User: The target is a Daphnia IRE1-like serine/threonine-protein kinase/endoribonuclease, possibly just one domain of it: MATNSNVSLSISIDRQKVLGKGAYGIVYEGTWMNRKVAVKRIQIENVENNKGGEEALQELDHPNVVKLYHVESNHDFRIYALEFCQASLDQKFLDDKKPGKYRGLMPPDEEVCLQLAQGMEHIHEKGLIHRDLKPENVLIWVDTTGEKVVMKWADFGLSKQVNPTGSHSISGMRGTHN

The starting minibinder is: MTREQLKKLLEYVKDIFEKRKKKGEFSPVSEEEFEKVRKRFPDVDISDEELRRYINDMLGILYDLSGDRRLLRELKRQ

Here is the predicted structure of the unmutated complex.
């Protein structure tokens, strides 16, 4: 019965639609369960470093954190279906004439900061640390009308919380406390 | 912390940030600054370490947002 589902259970990748590049590879647009998603792939040999954090990531459920919908593997990759967002915060900061500049609505800066602080609180309450707090890791979610705009932490770089240190960096947003 | 408590915290962090912006220096919250903020939340069950984390995260976010706003204003003046 389950093998005859009308809905695909695997992630479909649109390799023509690149959303970004990172240390772990290319992020594509894709589809999962008839839902548009962002698709991230990580080479299988690199996955063991994040074993426990992946399960915790699937439990994150907050308006200001990108949702992880599904994970699957093939022979070479572990593949993540993530909540699709229209842009990253760094795209808002591009020059007005640059292609790819985000031109949509934005909440006031105070609201952006509040939303991101609330997302970080949720991450910390789940025992996770976000190790890479930069504008590239803040995504701009926009509803289908274009009028509701929500800031979301990307799930990349999350790990289990260890002993916090007093050491902090001032080079932008830092979520680690080692 | 509740959303309302975070709003109040952000008000204090914005004051810290604005004073630092005038100096052009961005560093983690100082002990003096932290103690002033800590006193405003005496009944909130949050450790000093957790409160420092919120303050430094908010400073970092404000710094990133201000950099963009500062640059945009300068470009418009040209």
């Amino acid at each position: 019965m389950a093998t005859n589902s009308n809905v695909s259970l695997s992630i479909s990748i649109d390799r023509q639609k690149v959303l970004g590049k990172g240390a772990y590879g290319i992020v594509y647009e894709g589809t999962w369960m008839n839902r548009k998603v962002a698709v991230k792939r990580i080479q299988i040999e690199n996955v063991e470093n994040n074993k426990g954090g992946e399960e915790a990531l699937q439990e994150l459920d907050h308006p200001n954190v990108v949702k992880l919908y599904h994970v699957e593997s093939n022979h070479d990759f572990r593949i993540y279906a993530l909540e699709f967002c229209q842009a990253s915060l760094d795209q808002k900061f591009l020059d007005d004439k640059k292609p790819g500049k985000y031109r949509g609505l934005m909440p006031p800066d105070e609201e952006v900061c509040l939303q991101l602080a609330q997302g970080m609180e949720h991450i910390h309450e789940k025992g996770l640390i976000h190790r890479d707090l930069k504008p590239e890791n803040v995504l701009i979610w926009v509803d289908t009308t274009g009028e509701k705009v929500v800031m979301k932490w990307a799930d990349f770089g999350l790990s289990k919380q260890v002993n916090p240190t007093g050491s902090h960096s001032i080079s932008g947003m830092r979520g680690t406390h080692n | 912390m509740t959303r309302e408590q975070l709003k109040k915290l952000l008000e204090y962090v914005k004051d810290i940030f604005e004073k630092r912006k005038k100096k052009g220096e961005f560093s983690p919250v100082s002990e003096e600054e932290f103690e002033k903020v800590r006193k405003r939340f005496p009944d909130v069950d949050i450790s000093d370490e957790e409160l420092r984390r919120y303050i430094n995260d908010m400073l970092g976010i404000l710094y990133d947002l201000s950099g963009d706003r500062r640059l945009l204003r300068e470009l418009k003046r040209q």

Where do they meet?

Reply: Binder helices 1 and 3 lie against the target's helical stretch from D109 to H124. Nearby are the target's L89, F93, strand residues V138 and W153, and loop L133 to P135. Residues numbered up to 78 here are the binder's, and higher ones the target's. All structures and outcomes come from a structural model and are unverified predictions.

User: The first round, against the starting design as reference, is F26->M/M58->W. Loop residue F26 has no steady target contact, while M58 in helix 3 touches C113 and A117. Beneficial, detrimental or neutral?

Reply: Predicted to be highly detrimental, with no reliable bound structure. Tryptophan may be too bulky against the target helix, though F26->M could also contribute.

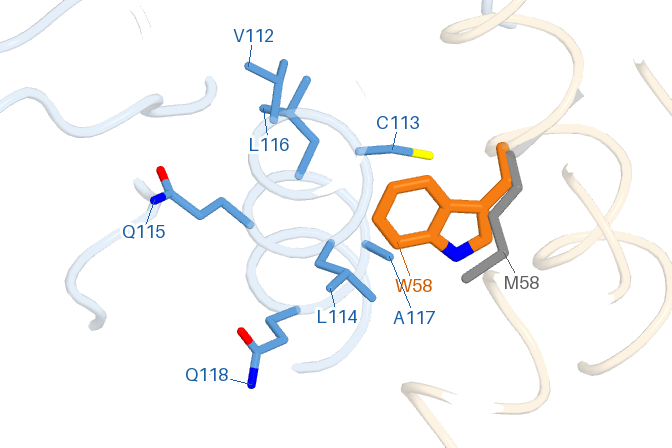
M58->W laid onto the earlier pose near C113 and A117, with the old side chain gray, the new one orange and target residues blue. These views use one predicted model apiece and draw its polar contacts as dashes; only those that persist from model to model count as bonds in the text.

User: What is the verdict on L62->F/Y63->D in helix 3? L62 touches C113, and Y63 has no lasting contact.

Reply: Unfavourable; predicted binding drops sharply, and the binder cannot be placed with confidence. Crowding at C113 or a helix destabilized by aspartate could be responsible.

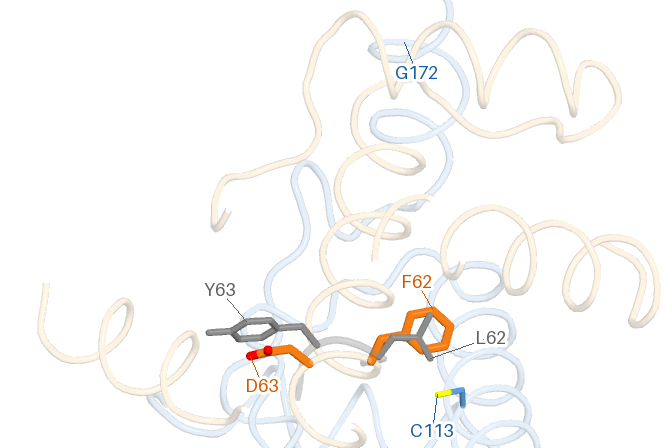
L62->F/Y63->D with target C113 and G172.

User: R3 in helix 1 forms a salt bridge with E111 and a hydrogen bond to Q118. Does R3->Y make a weaker or stronger partner?

Reply: Weaker, the model suggests. The binder shifts and Y3 rests against L114 and Q118. In this setting, ring packing apparently does not repay the lost polar bonds.

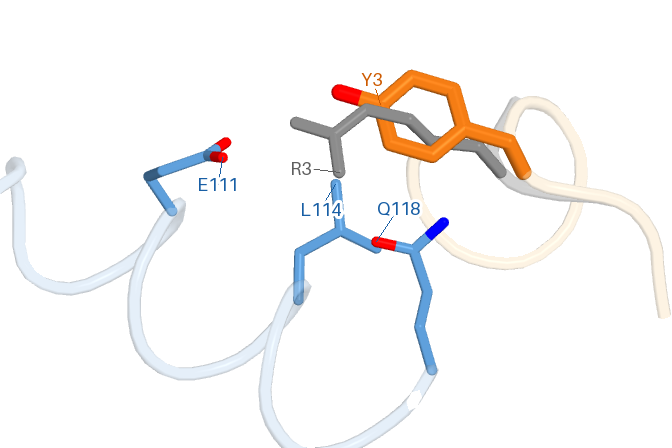
R3->Y with target E111, L114 and Q118.

User: G60 in helix 3 has no steady contact. Is the G60->V version a better binder?

Reply: Yes, it is predicted to be better, and it becomes the reference. V60 reaches L133, and the pose adjusts so that L65 meets L89 and L72 meets P135. The added hydrophobic contact probably outweighs E50 moving near the like-charged E121.

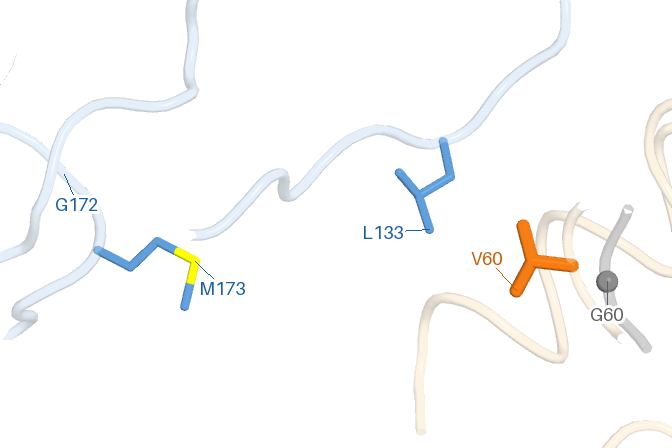
G60->V with target L133, G172 and M173.

User: L65 in helix 3 touches L89, D109 and V112. Sort L65->F: stronger, weaker or no change?

Reply: Much weaker, as modelled. F65 contacts L89, L116 and P135, while M58 loses C113, D64 loses K134 and L72 loses P135. The ring seems to fit only by displacing the binder.

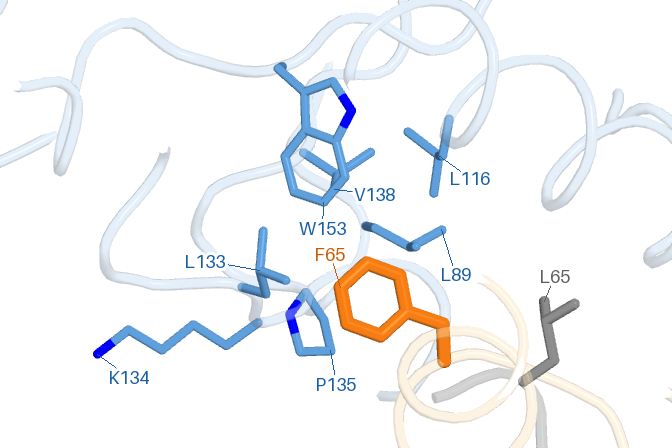
L65->F, with the old binder laid onto the new pose, near target L89, L116 and P135.

User: L10 in helix 1 lies against E110, C113 and L114. Does L10->M sacrifice binding strength?

Reply: Yes, a great deal of predicted strength. The pose moves and M10 keeps only C113. A slender, flexible chain may cover this patch less well.

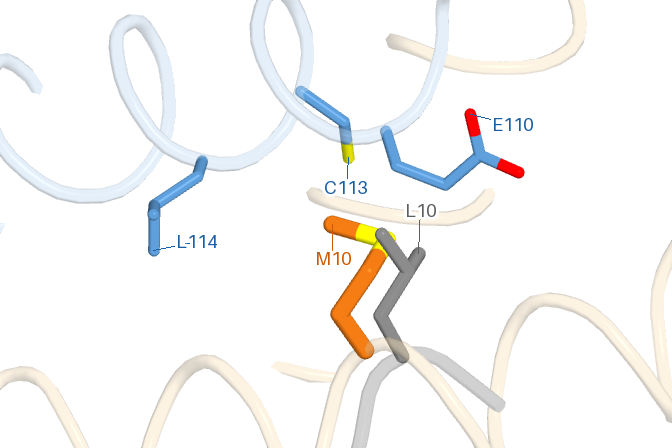
L10->M with target E110, C113 and L114.

User: D57 in helix 3 touches M120. Which label fits D57->M?

Reply: Very detrimental, by prediction. M57 reaches A117, M120, L133 and W153, but the binder shifts and R53 loses its hydrogen bond and packing with H124. The extra hydrophobic contact may not make up for that.

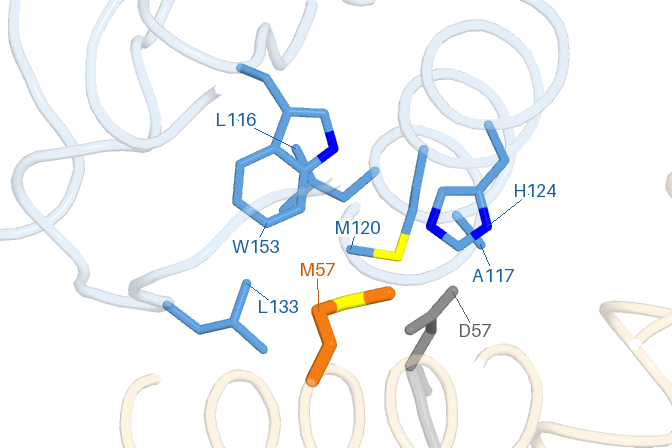
D57->M with target A117, M120, H124, L133 and W153.

User: Your verdict on L10->F/L72->V? L10 touches E110, C113 and L114; L72 in helix 4 touches K134 and P135.

Reply: Neutral; predicted binding is about flat, so the reference stays. F10 covers D109, E110 and C113, while V72 has no steady contact. New packing by Y54 and L62 may offset the loss of M58's contacts and the K14 salt bridge to E110.

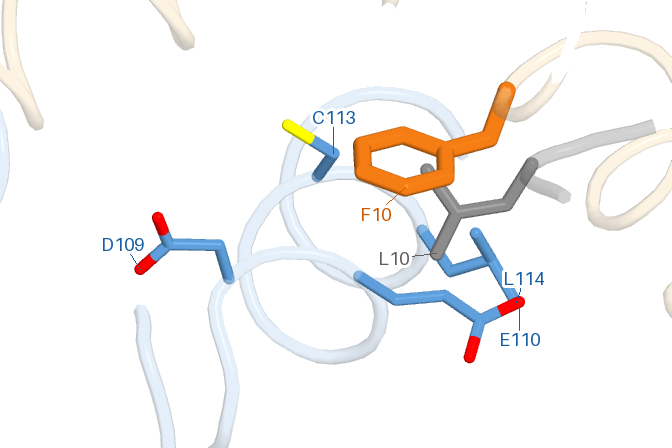
L10->F with target D109, E110, C113 and L114.

User: R3 bonds with E111 and Q118 and leans on L114. Is R3->G weaker or stronger?

Reply: Far weaker, it appears from the model. Glycine keeps none of those contacts, and L10 loses L114 too. This end of helix 1 probably needs a substantial side chain to anchor it.

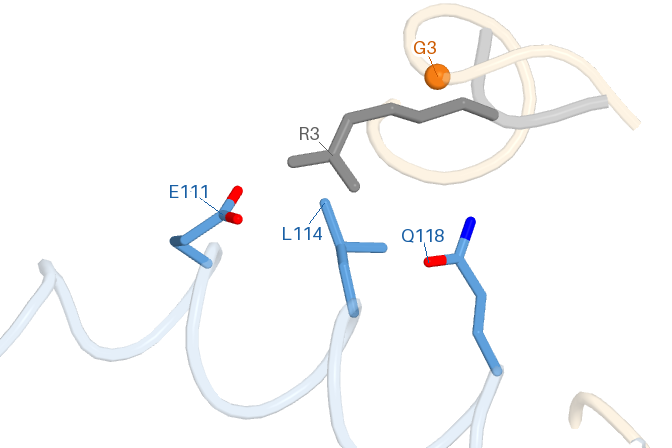
R3->G with target E111, L114 and Q118.

User: I61 in helix 3 sits among C113, L116, A117 and W153. Does I61->H improve on the reference?

Reply: No, they are predicted to be on par, and the reference stays. H61 touches L116, L133 and W153 in a shifted pose. Its ring seemingly supplies enough packing despite being more polar.

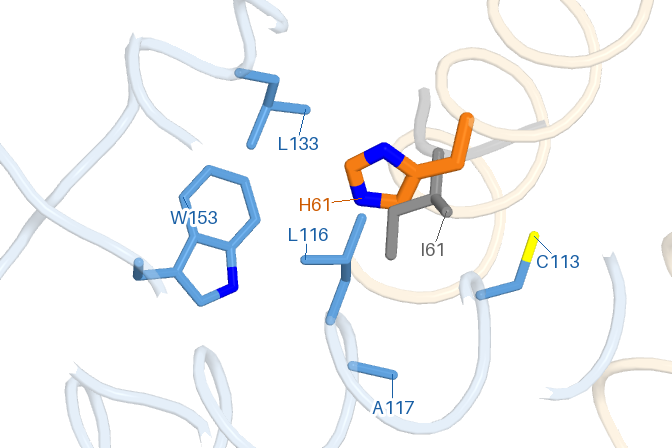
I61->H with target C113, L116, A117, L133 and W153.

User: L6 in helix 1 touches Q118. Does L6->T go under stronger, weaker or no change?

Reply: Weaker, in the prediction. T6 touches L114 instead, L10 loses E110, and R53 loses its hydrogen bond to H124. Threonine may be too short to reach Q118, and it suits helices less well.

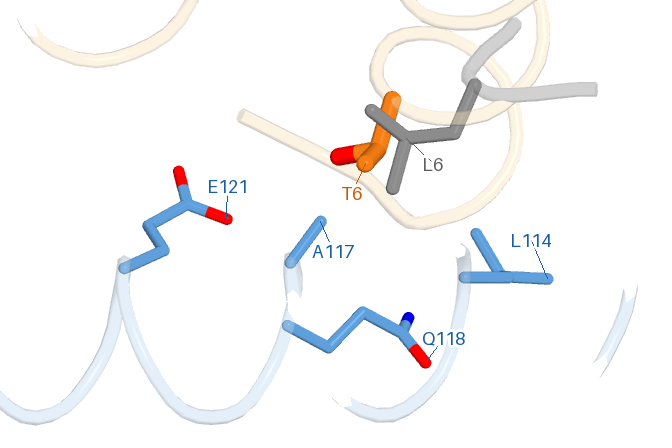
L6->T with target L114, A117, Q118 and E121.

User: Does R3->Y/L6->K sacrifice strength? R3 engages E111, L114 and Q118, and L6 touches Q118.

Reply: No, predicted strength improves, and this becomes the reference. Y3 lies against L114 and Q118, while K6 keeps Q118 and adds a salt bridge to E121. That bridge plausibly helps, since R3->Y alone did worse, but that round lacked V60 and L6->K is not tested by itself.

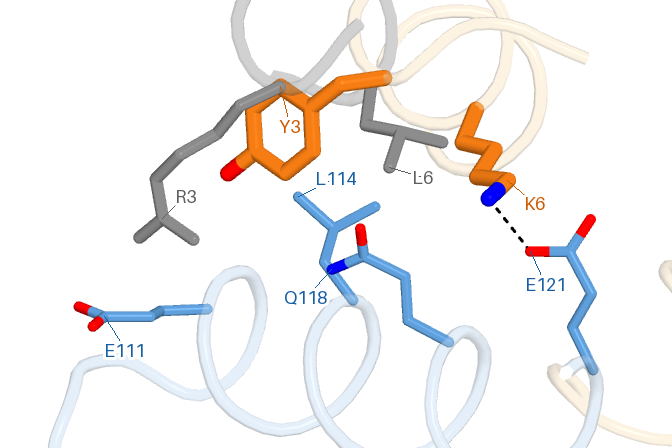
R3->Y/L6->K with target E111, L114, Q118 and E121.

User: How would you label K7->H/L65->F? K7 in helix 1 touches L114; L65 touches L89, D109 and V112.

Reply: Strongly detrimental, as computed. The pose shifts, yet both residues keep their partners, so the contacts do not explain the drop.

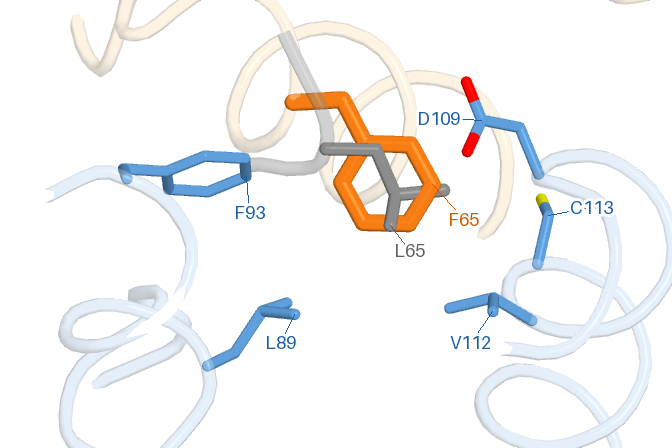
L65->F with target L89, D109 and V112.

User: What verdict for M58->S/K76->N? M58 contacts C113 and A117, while K76 in helix 4 has no steady partner.

Reply: Unfavourable; expected binding falls steeply. S58 has no lasting contact, N76 only grazes K134, and K7 and Y54 lose L114 and E121 respectively. Stripping central hydrophobic packing is a likely cause, though neither mutation is isolated.

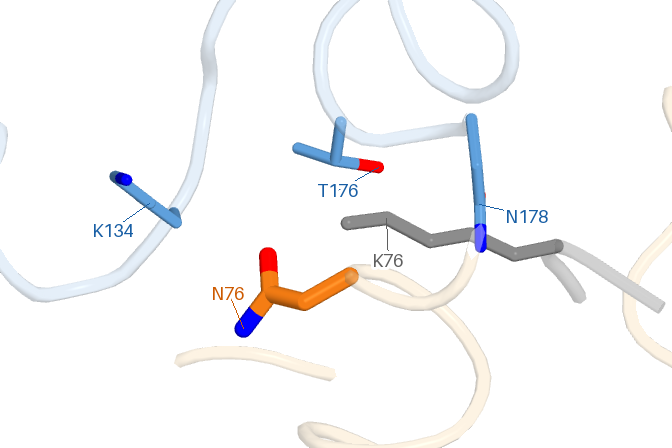
K76->N, with the old binder laid onto the new pose, near target K134, T176 and N178.

User: K6 touches Q118 and pairs with E121; L65 meets L89, D109 and V112. Is K6->I/L65->K weaker or stronger?

Reply: Much weaker, it appears, as the model finds no dependable binding arrangement. The pair removes a salt bridge and puts a charge at a largely hydrophobic spot, and either could matter.

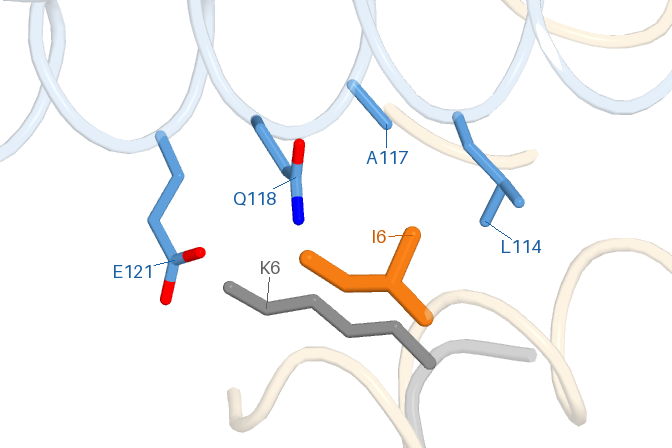
K6->I with target L114, A117, Q118 and E121.

User: D64 in helix 3 touches K134 and P135. Is the D64->I version better?

Reply: Yes, it is the better binder by prediction, and the new reference. I64 keeps both contacts and adds L133 and W153, a hydrophobic patch that probably suits it better than a carboxylate. As the pose adjusts, D57 hydrogen-bonds to H124, and L65 trades L89 and D109 for C113.

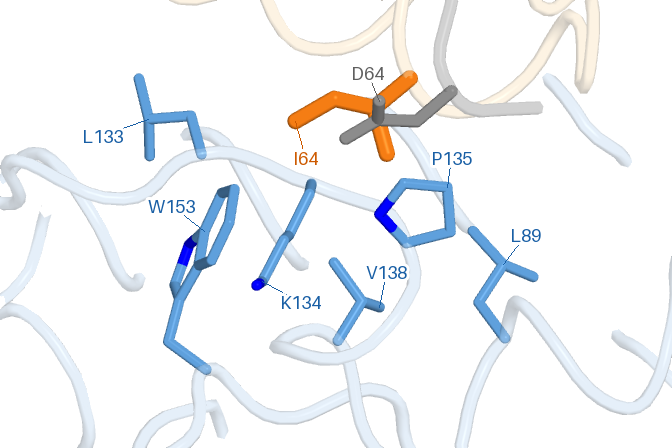
D64->I with target L133, K134, P135 and W153.

User: In helix 3, Y54 touches A117 and E121, and M58 touches C113 and A117. Which bin for Y54->K/M58->I?

Reply: No change in predicted binding, so the reference stays. K54 forms a salt bridge with E121, while I58 only brushes C113 and A117. The charge pair may compensate for looser packing.

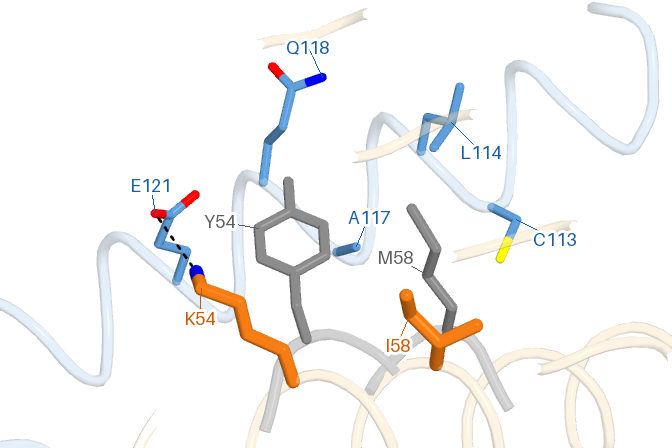
Y54->K/M58->I with target C113, A117 and E121.

User: L65 now rests on V112 and C113. Does L65->F sacrifice strength here?

Reply: Yes, predicted strength is lost. F65 touches L89, D109 and V112, and M58 loses C113. Every variant with F65 does worse, suggesting that the ring fits this spot poorly.

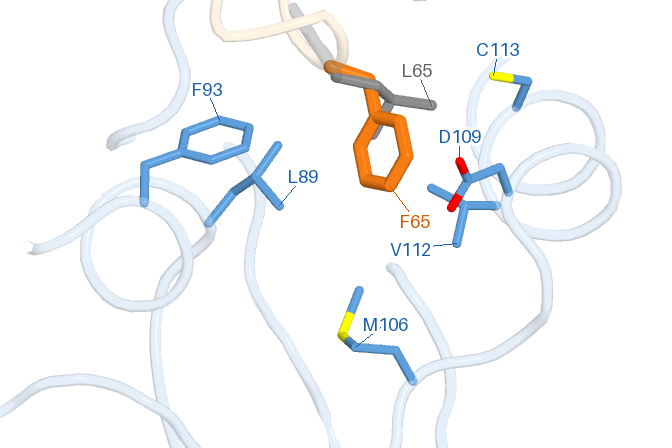
L65->F with target L89, D109, V112 and C113.

User: Which design is best overall?

Reply: The one carrying R3->Y/L6->K/G60->V/D64->I, predicted to bind far better than the start, with a confidently modelled interface: MTYEQKKKLLEYVKDIFEKRKKKGEFSPVSEEEFEKVRKRFPDVDISDEELRRYINDMLVILYILSGDRRLLRELKRQ

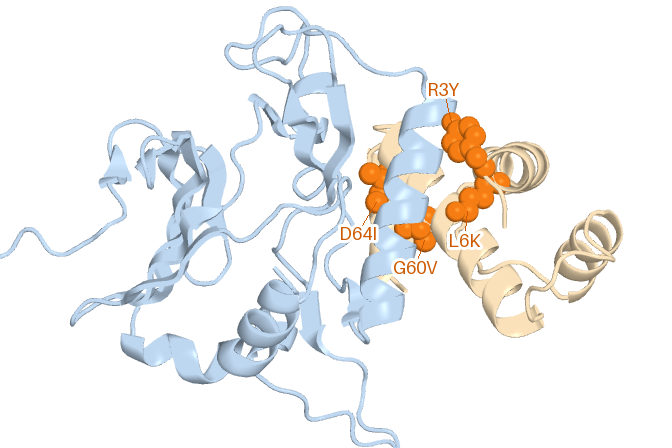
The final complex, with the target pale blue, the binder pale orange and side chains that differ from the start as orange spheres.

User: What does this target want from a binder?

Reply: The predictions favor a hydrophobic centre, with binder L10, M58, I61, L62 and L65 gathered around target C113. Beside it, they favor branched hydrophobic residues at binder positions 60 and 64, both against L133, with I64 also reaching P135 and W153. Position 61 tolerates histidine.

At the edges, they favor a large side chain at position 3, where the final tyrosine touches L114 and hydrogen-bonds to E111, together with K6 paired with E121. D57, hydrogen-bonded to H124, is preferred to methionine.

They disfavor glycine at 3, threonine at 6, methionine at 10 and phenylalanine at 65. Tryptophan or serine at 58, phenylalanine at 62 and lysine at 65 also look risky, although each appears only alongside another mutation.